# Mutating a minibinder against truncated hemoglobin GlbO

The target is the group 2 truncated hemoglobin GlbO from Pseudonocardiaceae.

Target sequence: MTSPENFYEAVGGYETFHRIVARFYEEVADDAILRPLYPEEDLGPAEERFRLFLMQYWGGPHTYSEQRGHPRLRMRHAPFVIGPVERDAWLRCMRVAVDSVDLTPEHRDQLWAYLEMAAHSLMNAWA

Starting binder sequence: SEKLEKLLEEREELYDEVDELMRDNPKEVVKIGLEVKKARGKDKKKVRKLYRKARKAFEEFDEKDDIKAKILDKIEEEIEEAEAQ

Predicted starting complex, target first:
Amino acid sequence: MTSPENFYEAVGGYETFHRIVARFYEEVADDAILRPLYPEEDLGPAEERFRLFLMQYWGGPHTYSEQRGHPRLRMRHAPFVIGPVERDAWLRCMRVAVDSVDLTPEHRDQLWAYLEMAAHSLMNAWA
Amino acid sequence: SEKLEKLLEEREELYDEVDELMRDNPKEVVKIGLEVKKARGKDKKKVRKLYRKARKAFEEFDEKDDIKAKILDKIEEEIEEAEAQ
């Protein structure tokens, strides 16, 4: 009998989250609505922080907490997703990203349920 | 030293608490999101209530995370002081 210990491991661990987040930022880079919201010329640092957060959030290593062992875990209010237009653009890019990996229907629904609720709750950038 | 070892243990315990907080939040938010999926197109009032419930869940997570981050920051300062001695 083999059972994954958590969602992170069940969906393929680091490689799955790396591909999802990398594809998401590729879509953001070409998105007329979202790209201007990022002041940075290089999206790499934002991509890494978001990947580490999602990995830990779903049961992976706690690298995000170790690197953010300072008050910076609270940097959620950078104005990034602030209205329906930006929310919908964020979800559009994220839909492409999630669909770019091979997930079971159940895992895909669970991940999407979280991402949709996060977007509707005015998700902040991880600067 | 015994003081440093205790502080390092406290930091590890706090990391465990943060991990649990992060793990618990996905379960609640996923459940809400799946309920939204079932209600969408059928009951607009319920969908709006569910979005408010999700927002509250994220706000509560954010508040708890902030408290633990402040405690962690203080522990890190005490560790630095202990290492300097």

All structures and binding effects described here are predicted by computation, and none has been measured.

## Design 1: N25H and K44P

Binder N25, in helix 1, lies against target Y57 and hydrogen-bonds to it, while K44, in helix 2, has no lasting target contact. Together the mutations are expected to enhance affinity, and this becomes the working design.

H25 preserves the interactions with Y57. The binder shifts, bringing its F61 against target F53 and its D65 into a salt bridge with target R68. These additions may explain the gain, though neither mutation can be credited alone.

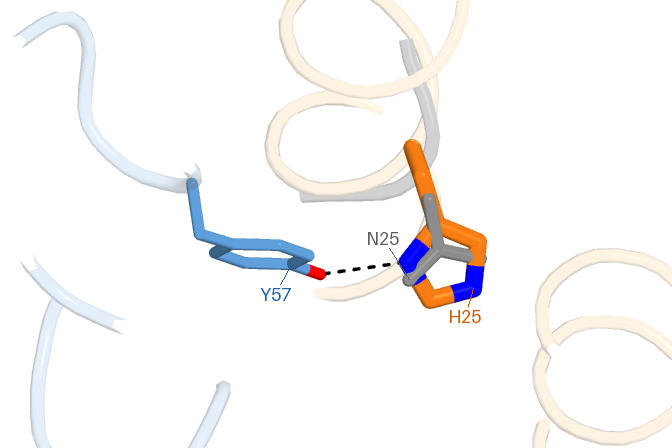
N25H beside target Y57, with the old side chain in gray, the new one in orange and the target in blue. Each close-up shows one of several predicted models, with close polar atoms joined by dashes; the text goes by what most predictions agree on, which may be fewer bonds.

## Design 2: L14V

Binder L14 sits in helix 1, outside the interface. Shortening it to valine leaves predicted affinity about the same, so the working design stands. V14 also stays off the target. The pose moves, separating binder Y15 from target S65 and E66 and binder M22 from target F53, apparently at little net cost.

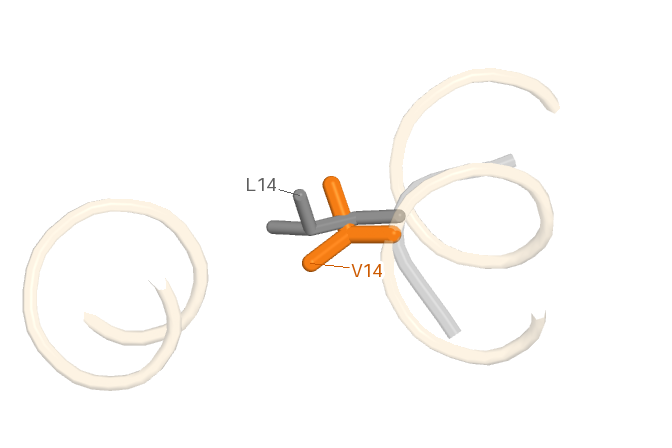
L14V, with the old binder overlaid on the new pose and no target residue near enough to show.

## Design 3: A82V

Near the end of binder helix 2, A82 makes no persistent contact with GlbO. Valine is expected to have little effect on affinity and is not kept. Its extra hydrophobic bulk finds no partner on the target.

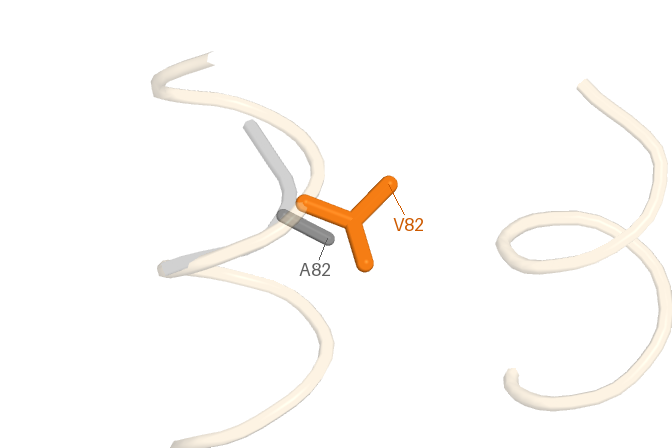
A82V, with no target residue close enough to draw.

## Design 4: L14V and E17Q

Both L14 and E17 lie in binder helix 1 without engaging the target. Predicted affinity is essentially unchanged, and the pair is set aside. The new residues also remain outside the interface. Binder F58 gains contact with target L122 while binder F61 leaves target F53, changes that may offset each other.

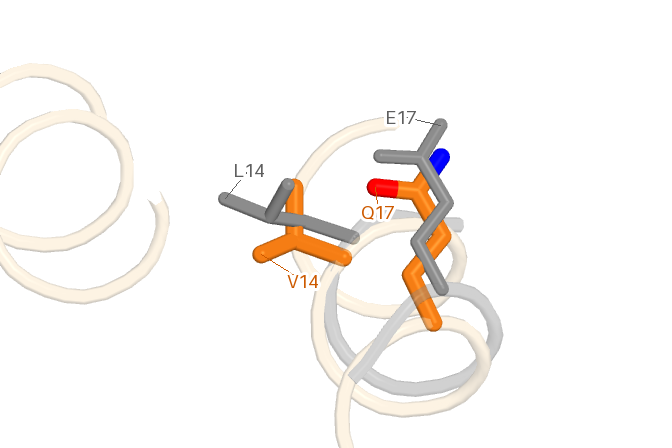
L14V and E17Q, with the old binder superimposed on the new pose and no target residue in range.

## Design 5: D24N

Binder D24, in helix 1, has no stable partner on the target. Replacing its acid with an amide is expected to enhance affinity, and D24N joins the working design.

N24 forms no direct contact either. The binder repositions so that its L72 meets target H70, while its Y15 leaves target S65 and E66 and its M22 leaves target F53. Removing a negative charge may help, but the contacts do not explain the gain.

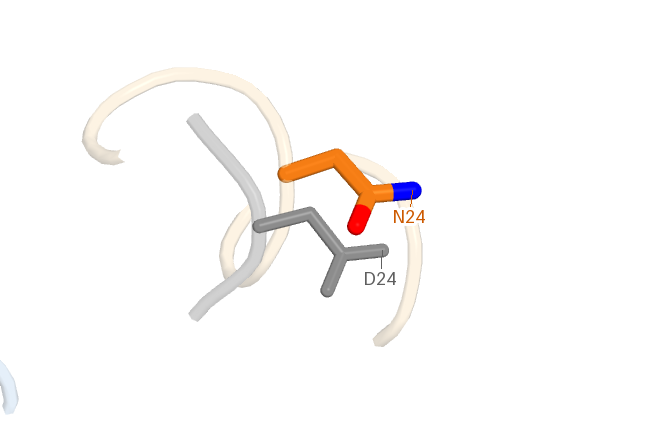
D24N, with no target residue near enough to appear.

## Design 6: V30T and Y51R

In binder helix 1, V30 rests against target W58 and Q110. In helix 2, Y51 touches target M117 and H120. The combination is expected to reduce affinity and is dropped.

T30 retains Q110 but loses W58, whereas R51 keeps the tyrosine's partners. Binder F58 also parts from target M117, and new contacts by binder M22 and P26 do not compensate. A hydroxyl may suit the tryptophan surface poorly, or a charge may be unwelcome beside methionine; the effects cannot be separated.

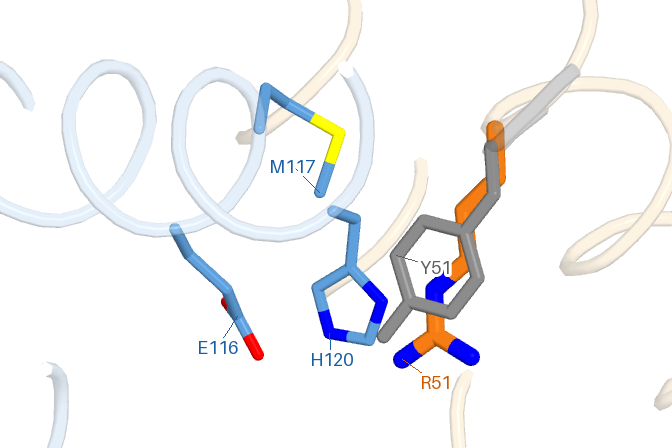
Y51R with target E116, M117 and H120.

## Design 7: E17Q

Binder E17, which lacks a regular target contact, now changes alone. The prediction is reduced affinity, so the working design keeps glutamate.

Q17 stays off the target, but the pose shifts. Binder L72 loses target H70, while binder Y15 reaches target E66 and binder M22 reaches target Q56 and Y57. These exchanges offer no clear explanation. E17Q made no evident difference alongside L14V, before D24N was adopted, so its effect may depend on the surrounding sequence.

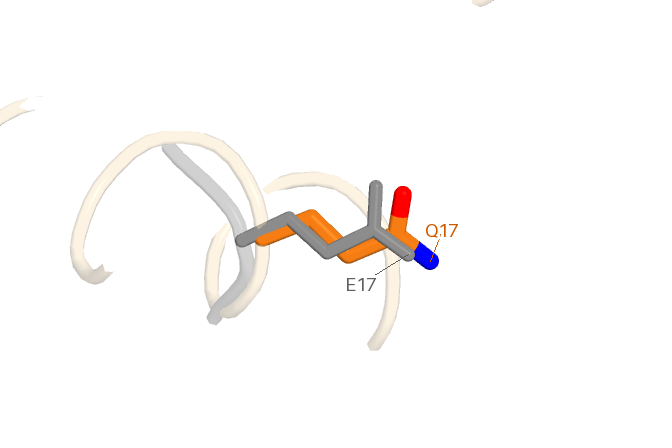
E17Q, with the old binder overlaid on the new pose and no target residue close enough to show.

## Design 8: P26A and E83K

Binder P26, within helix 1, leans against target Y57, while E83, at the end of helix 2, is outside the interface. These mutations are expected to enhance affinity, and both are carried forward.

A26 still touches Y57 and adds a hydrogen bond to it through the binder backbone. In the shifted pose, binder Y15 meets target H62, S65 and E66, while binder L72 leaves target H70. Unlike proline, alanine has a backbone NH and fits readily into a helix. This plausibly helps, although E83K may contribute too.

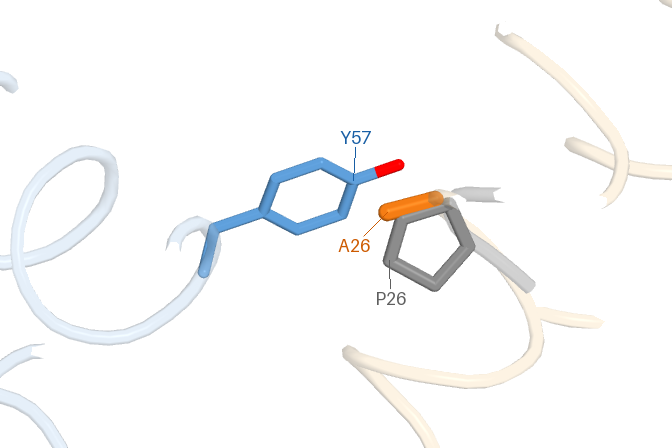
P26A beside target Y57.

## Design 9: V30M and F58V

Binder V30 contacts target W58 and Q110, and the ring of F58, in binder helix 2, nestles among target Y114, M117, A118, S121 and L122. A large reduction in affinity is expected, and neither mutation is kept.

M30 holds only Q110, and V58 gives up the whole patch, touching target R74 instead. The backbone hydrogen bond from binder A26 to target Y57 also disappears. Valine is probably too small to cover the mostly hydrophobic patch, though M30 may share responsibility.

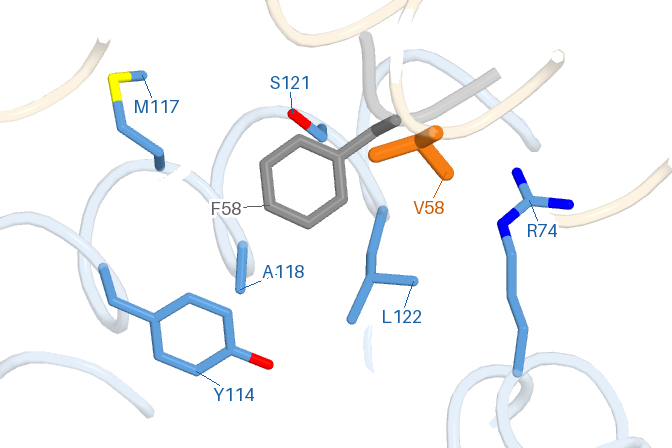
F58V with target R74, Y114, M117, A118, S121 and L122.

## Design 10: M22I and A26G

From helix 1, binder M22 reaches target F53, Q56, Y57 and Y64, while binder A26 touches and hydrogen-bonds to Y57. This pair is expected to reduce affinity sharply and is discarded.

I22 contacts only target Y57 and L73, and G26 loses its hold on the target. Branched isoleucine may be unable to follow flexible methionine among the aromatic rings, and glycine both removes a methyl group and tends to loosen helices. Either could account for the loss.

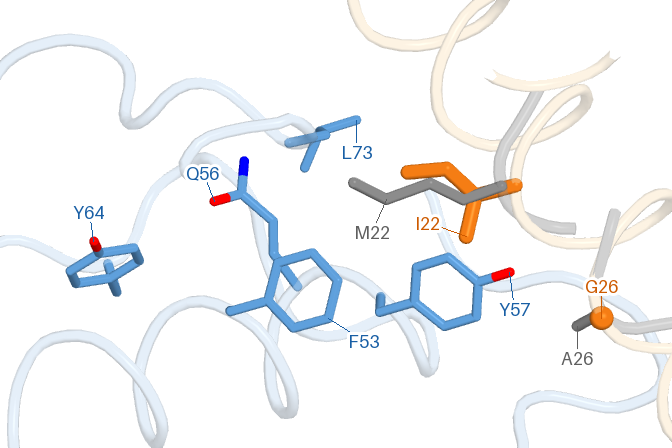
M22I and A26G with target F53, Q56, Y57, Y64 and L73.

## Design 11: Y51H

Binder Y51 lies against target M117 and H120. With histidine in its place, expected affinity holds level, and the working design retains tyrosine. H51 touches the same residues, suggesting that a smaller, more polar ring is sufficient here.

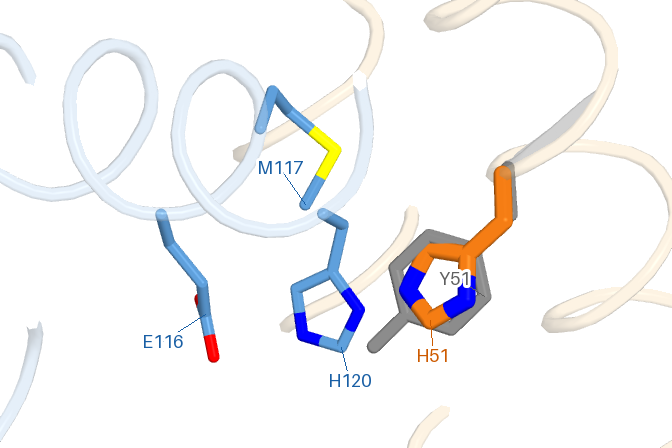
Y51H with target E116, M117 and H120.

## Design 12: V29F and Y51Q

Binder V29, in helix 1, touches target Y114 and M117, while binder Y51 meets target M117 and H120. The mutations are expected to reduce affinity greatly, so the working design is unchanged.

F29 extends to target A118, but binder F58 loses Y114, M117 and A118, and Q51 keeps only H120. The new ring seems to compete with F58 for the same surface. Glutamine's lost contact with M117 may add to the cost.

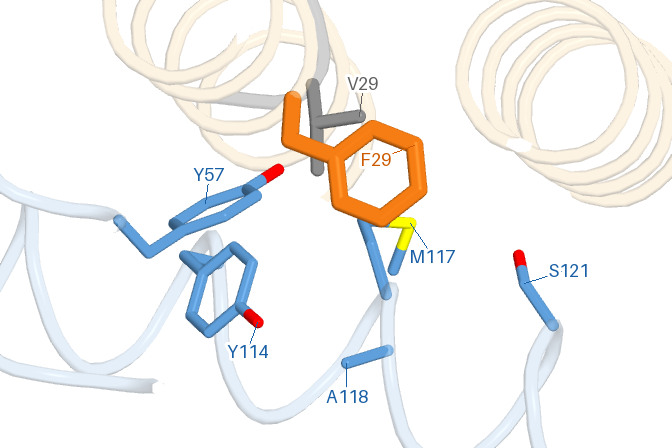
V29F with target Y57, Y114, M117, A118 and S121.

## Design 13: L72K

In helix 2, binder L72 sits against target S65 and R68. Lysine brings no appreciable change in predicted affinity and is not adopted. K72 hydrogen-bonds to the backbone of those residues and touches target E66. This polar region appears to accept hydrogen bonding about as well as nonpolar contact.

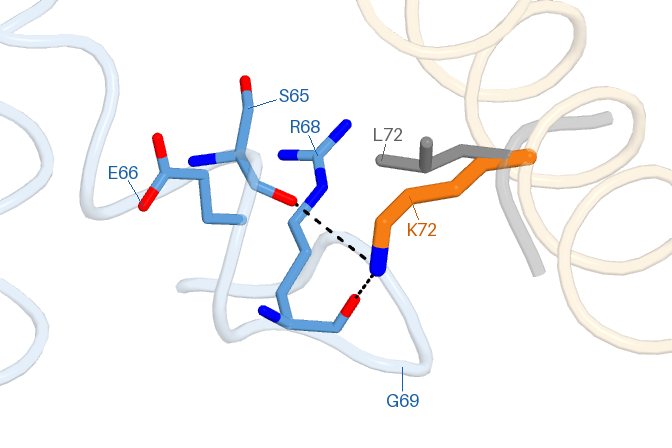
L72K with target S65, E66, R68 and G69.

## Design 14: E10A and V29I

Binder E10, early in helix 1, is outside the interface, whereas V29 contacts target Y114 and M117. Affinity is expected to stay much the same, and the working design stands. A10 remains off the target, and I29 keeps valine's partners. Position 29 apparently has room for a slightly larger aliphatic side chain.

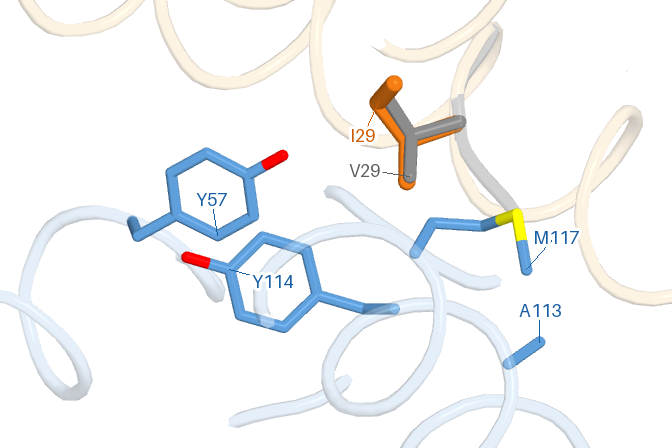
V29I with target Y57, A113, Y114 and M117.

## Design 15: Y15L

Binder Y15, in helix 1, spans target H62, S65 and E66. Leucine is predicted to give similar affinity and is not carried forward.

L15 reaches only H62, but binder R11 forms a salt bridge with E66, and binder D19 moves its hydrogen bond from target Q56 to H62. These neighbors may make up for the missing ring.

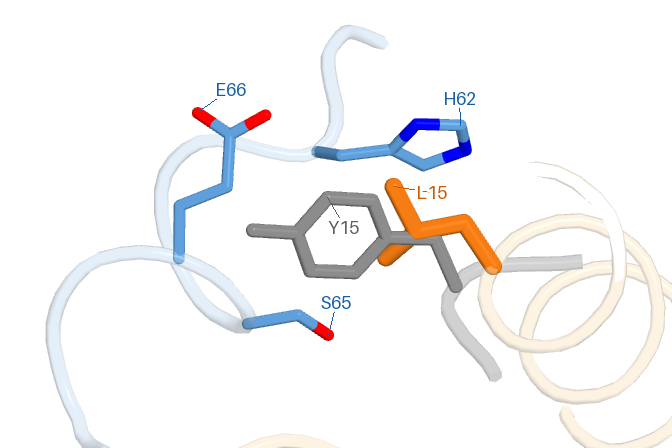
Y15L with target H62, S65 and E66.

## Design 16: Y15G and K37H

Binder Y15 touches target H62, S65 and E66, and farther along helix 1, K37 forms a salt bridge with target D109. Expected affinity falls steeply, and the pair is rejected.

Neither new residue maintains a target contact. The binder shifts, its D19 losing target Q56 and its M22 losing target F53, despite new hydrogen bonds from helix 2. Lost packing, a more flexible helix and the broken salt bridge could all contribute.

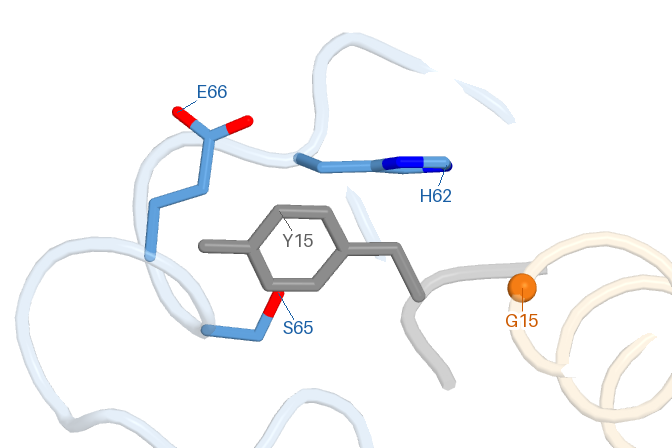
Y15G with target H62, S65 and E66.

## Design 17: D19P

Midway along helix 1, binder D19 hydrogen-bonds to target Q56. Proline is expected to reduce affinity severely, so aspartate stays.

P19 touches target H62 but lacks the hydrogen bond, and binder Y15 moves from target H62, S65 and E66 to H70. Exchanging the Q56 bond for another was tolerated with Y15L, so helix distortion by proline may matter more than that particular partner.

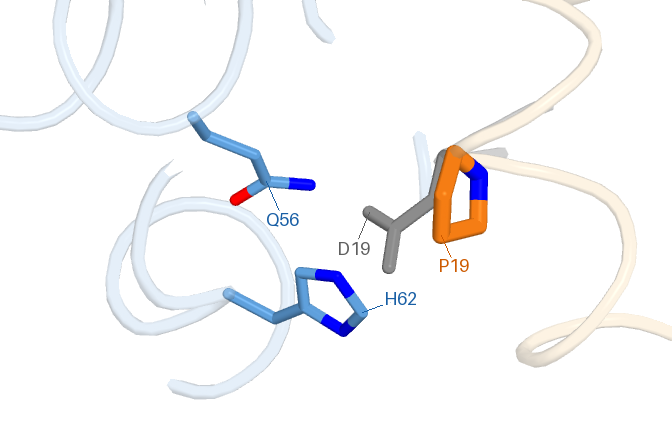
D19P with target Q56 and H62.

## The final design

Design 8 is the best overall, carrying D24N, N25H, P26A, K44P and E83K. It is expected to have far higher affinity than the starting binder, and its interface is predicted with confidence.

Final binder sequence: SEKLEKLLEEREELYDEVDELMRNHAKEVVKIGLEVKKARGKDPKKVRKLYRKARKAFEEFDEKDDIKAKILDKIEEEIEEAKAQ

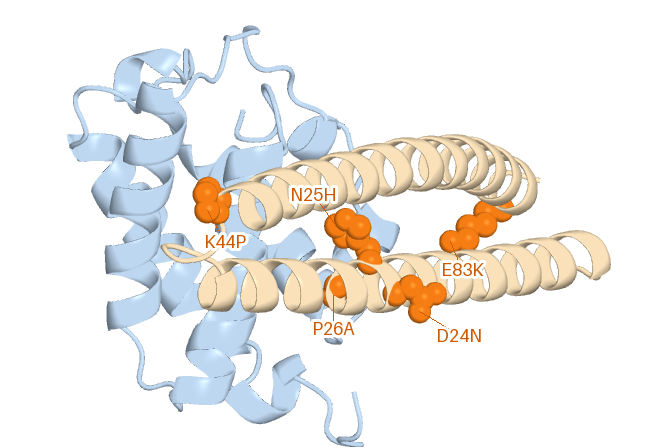
The final complex, with the target in pale blue, the binder in pale orange and the mutated side chains as orange spheres.

## What GlbO wants from a binder

The predictions favor covering two largely hydrophobic areas. Around target Y114 and M117, they favor a large aromatic at binder position 58 beside a compact aliphatic, valine or isoleucine, at 29, with tyrosine or histidine at 51. Around target F53, Y57 and W58, the preferred binder combination is flexible M22, hydrogen-bonding H25, small A26 and nonpolar V30 and F61. Much of this evidence comes from paired mutations, and F61 was never varied.

Polar contacts surround these areas in the model. Binder D19 hydrogen-bonds to target Q56, and binder K37, R40, D65 and D73 form salt bridges with target D109, E116, R68 and R74, respectively. Binder position 15 accepts tyrosine or leucine, and 72 accepts leucine or lysine.

The predictions disfavor designs that shrink F58, crowd it with another ring at 29, or put glycine or proline on the binding face of helix 1. They favor an intact helix whose side chains fill the target's hydrophobic surface without competing for it.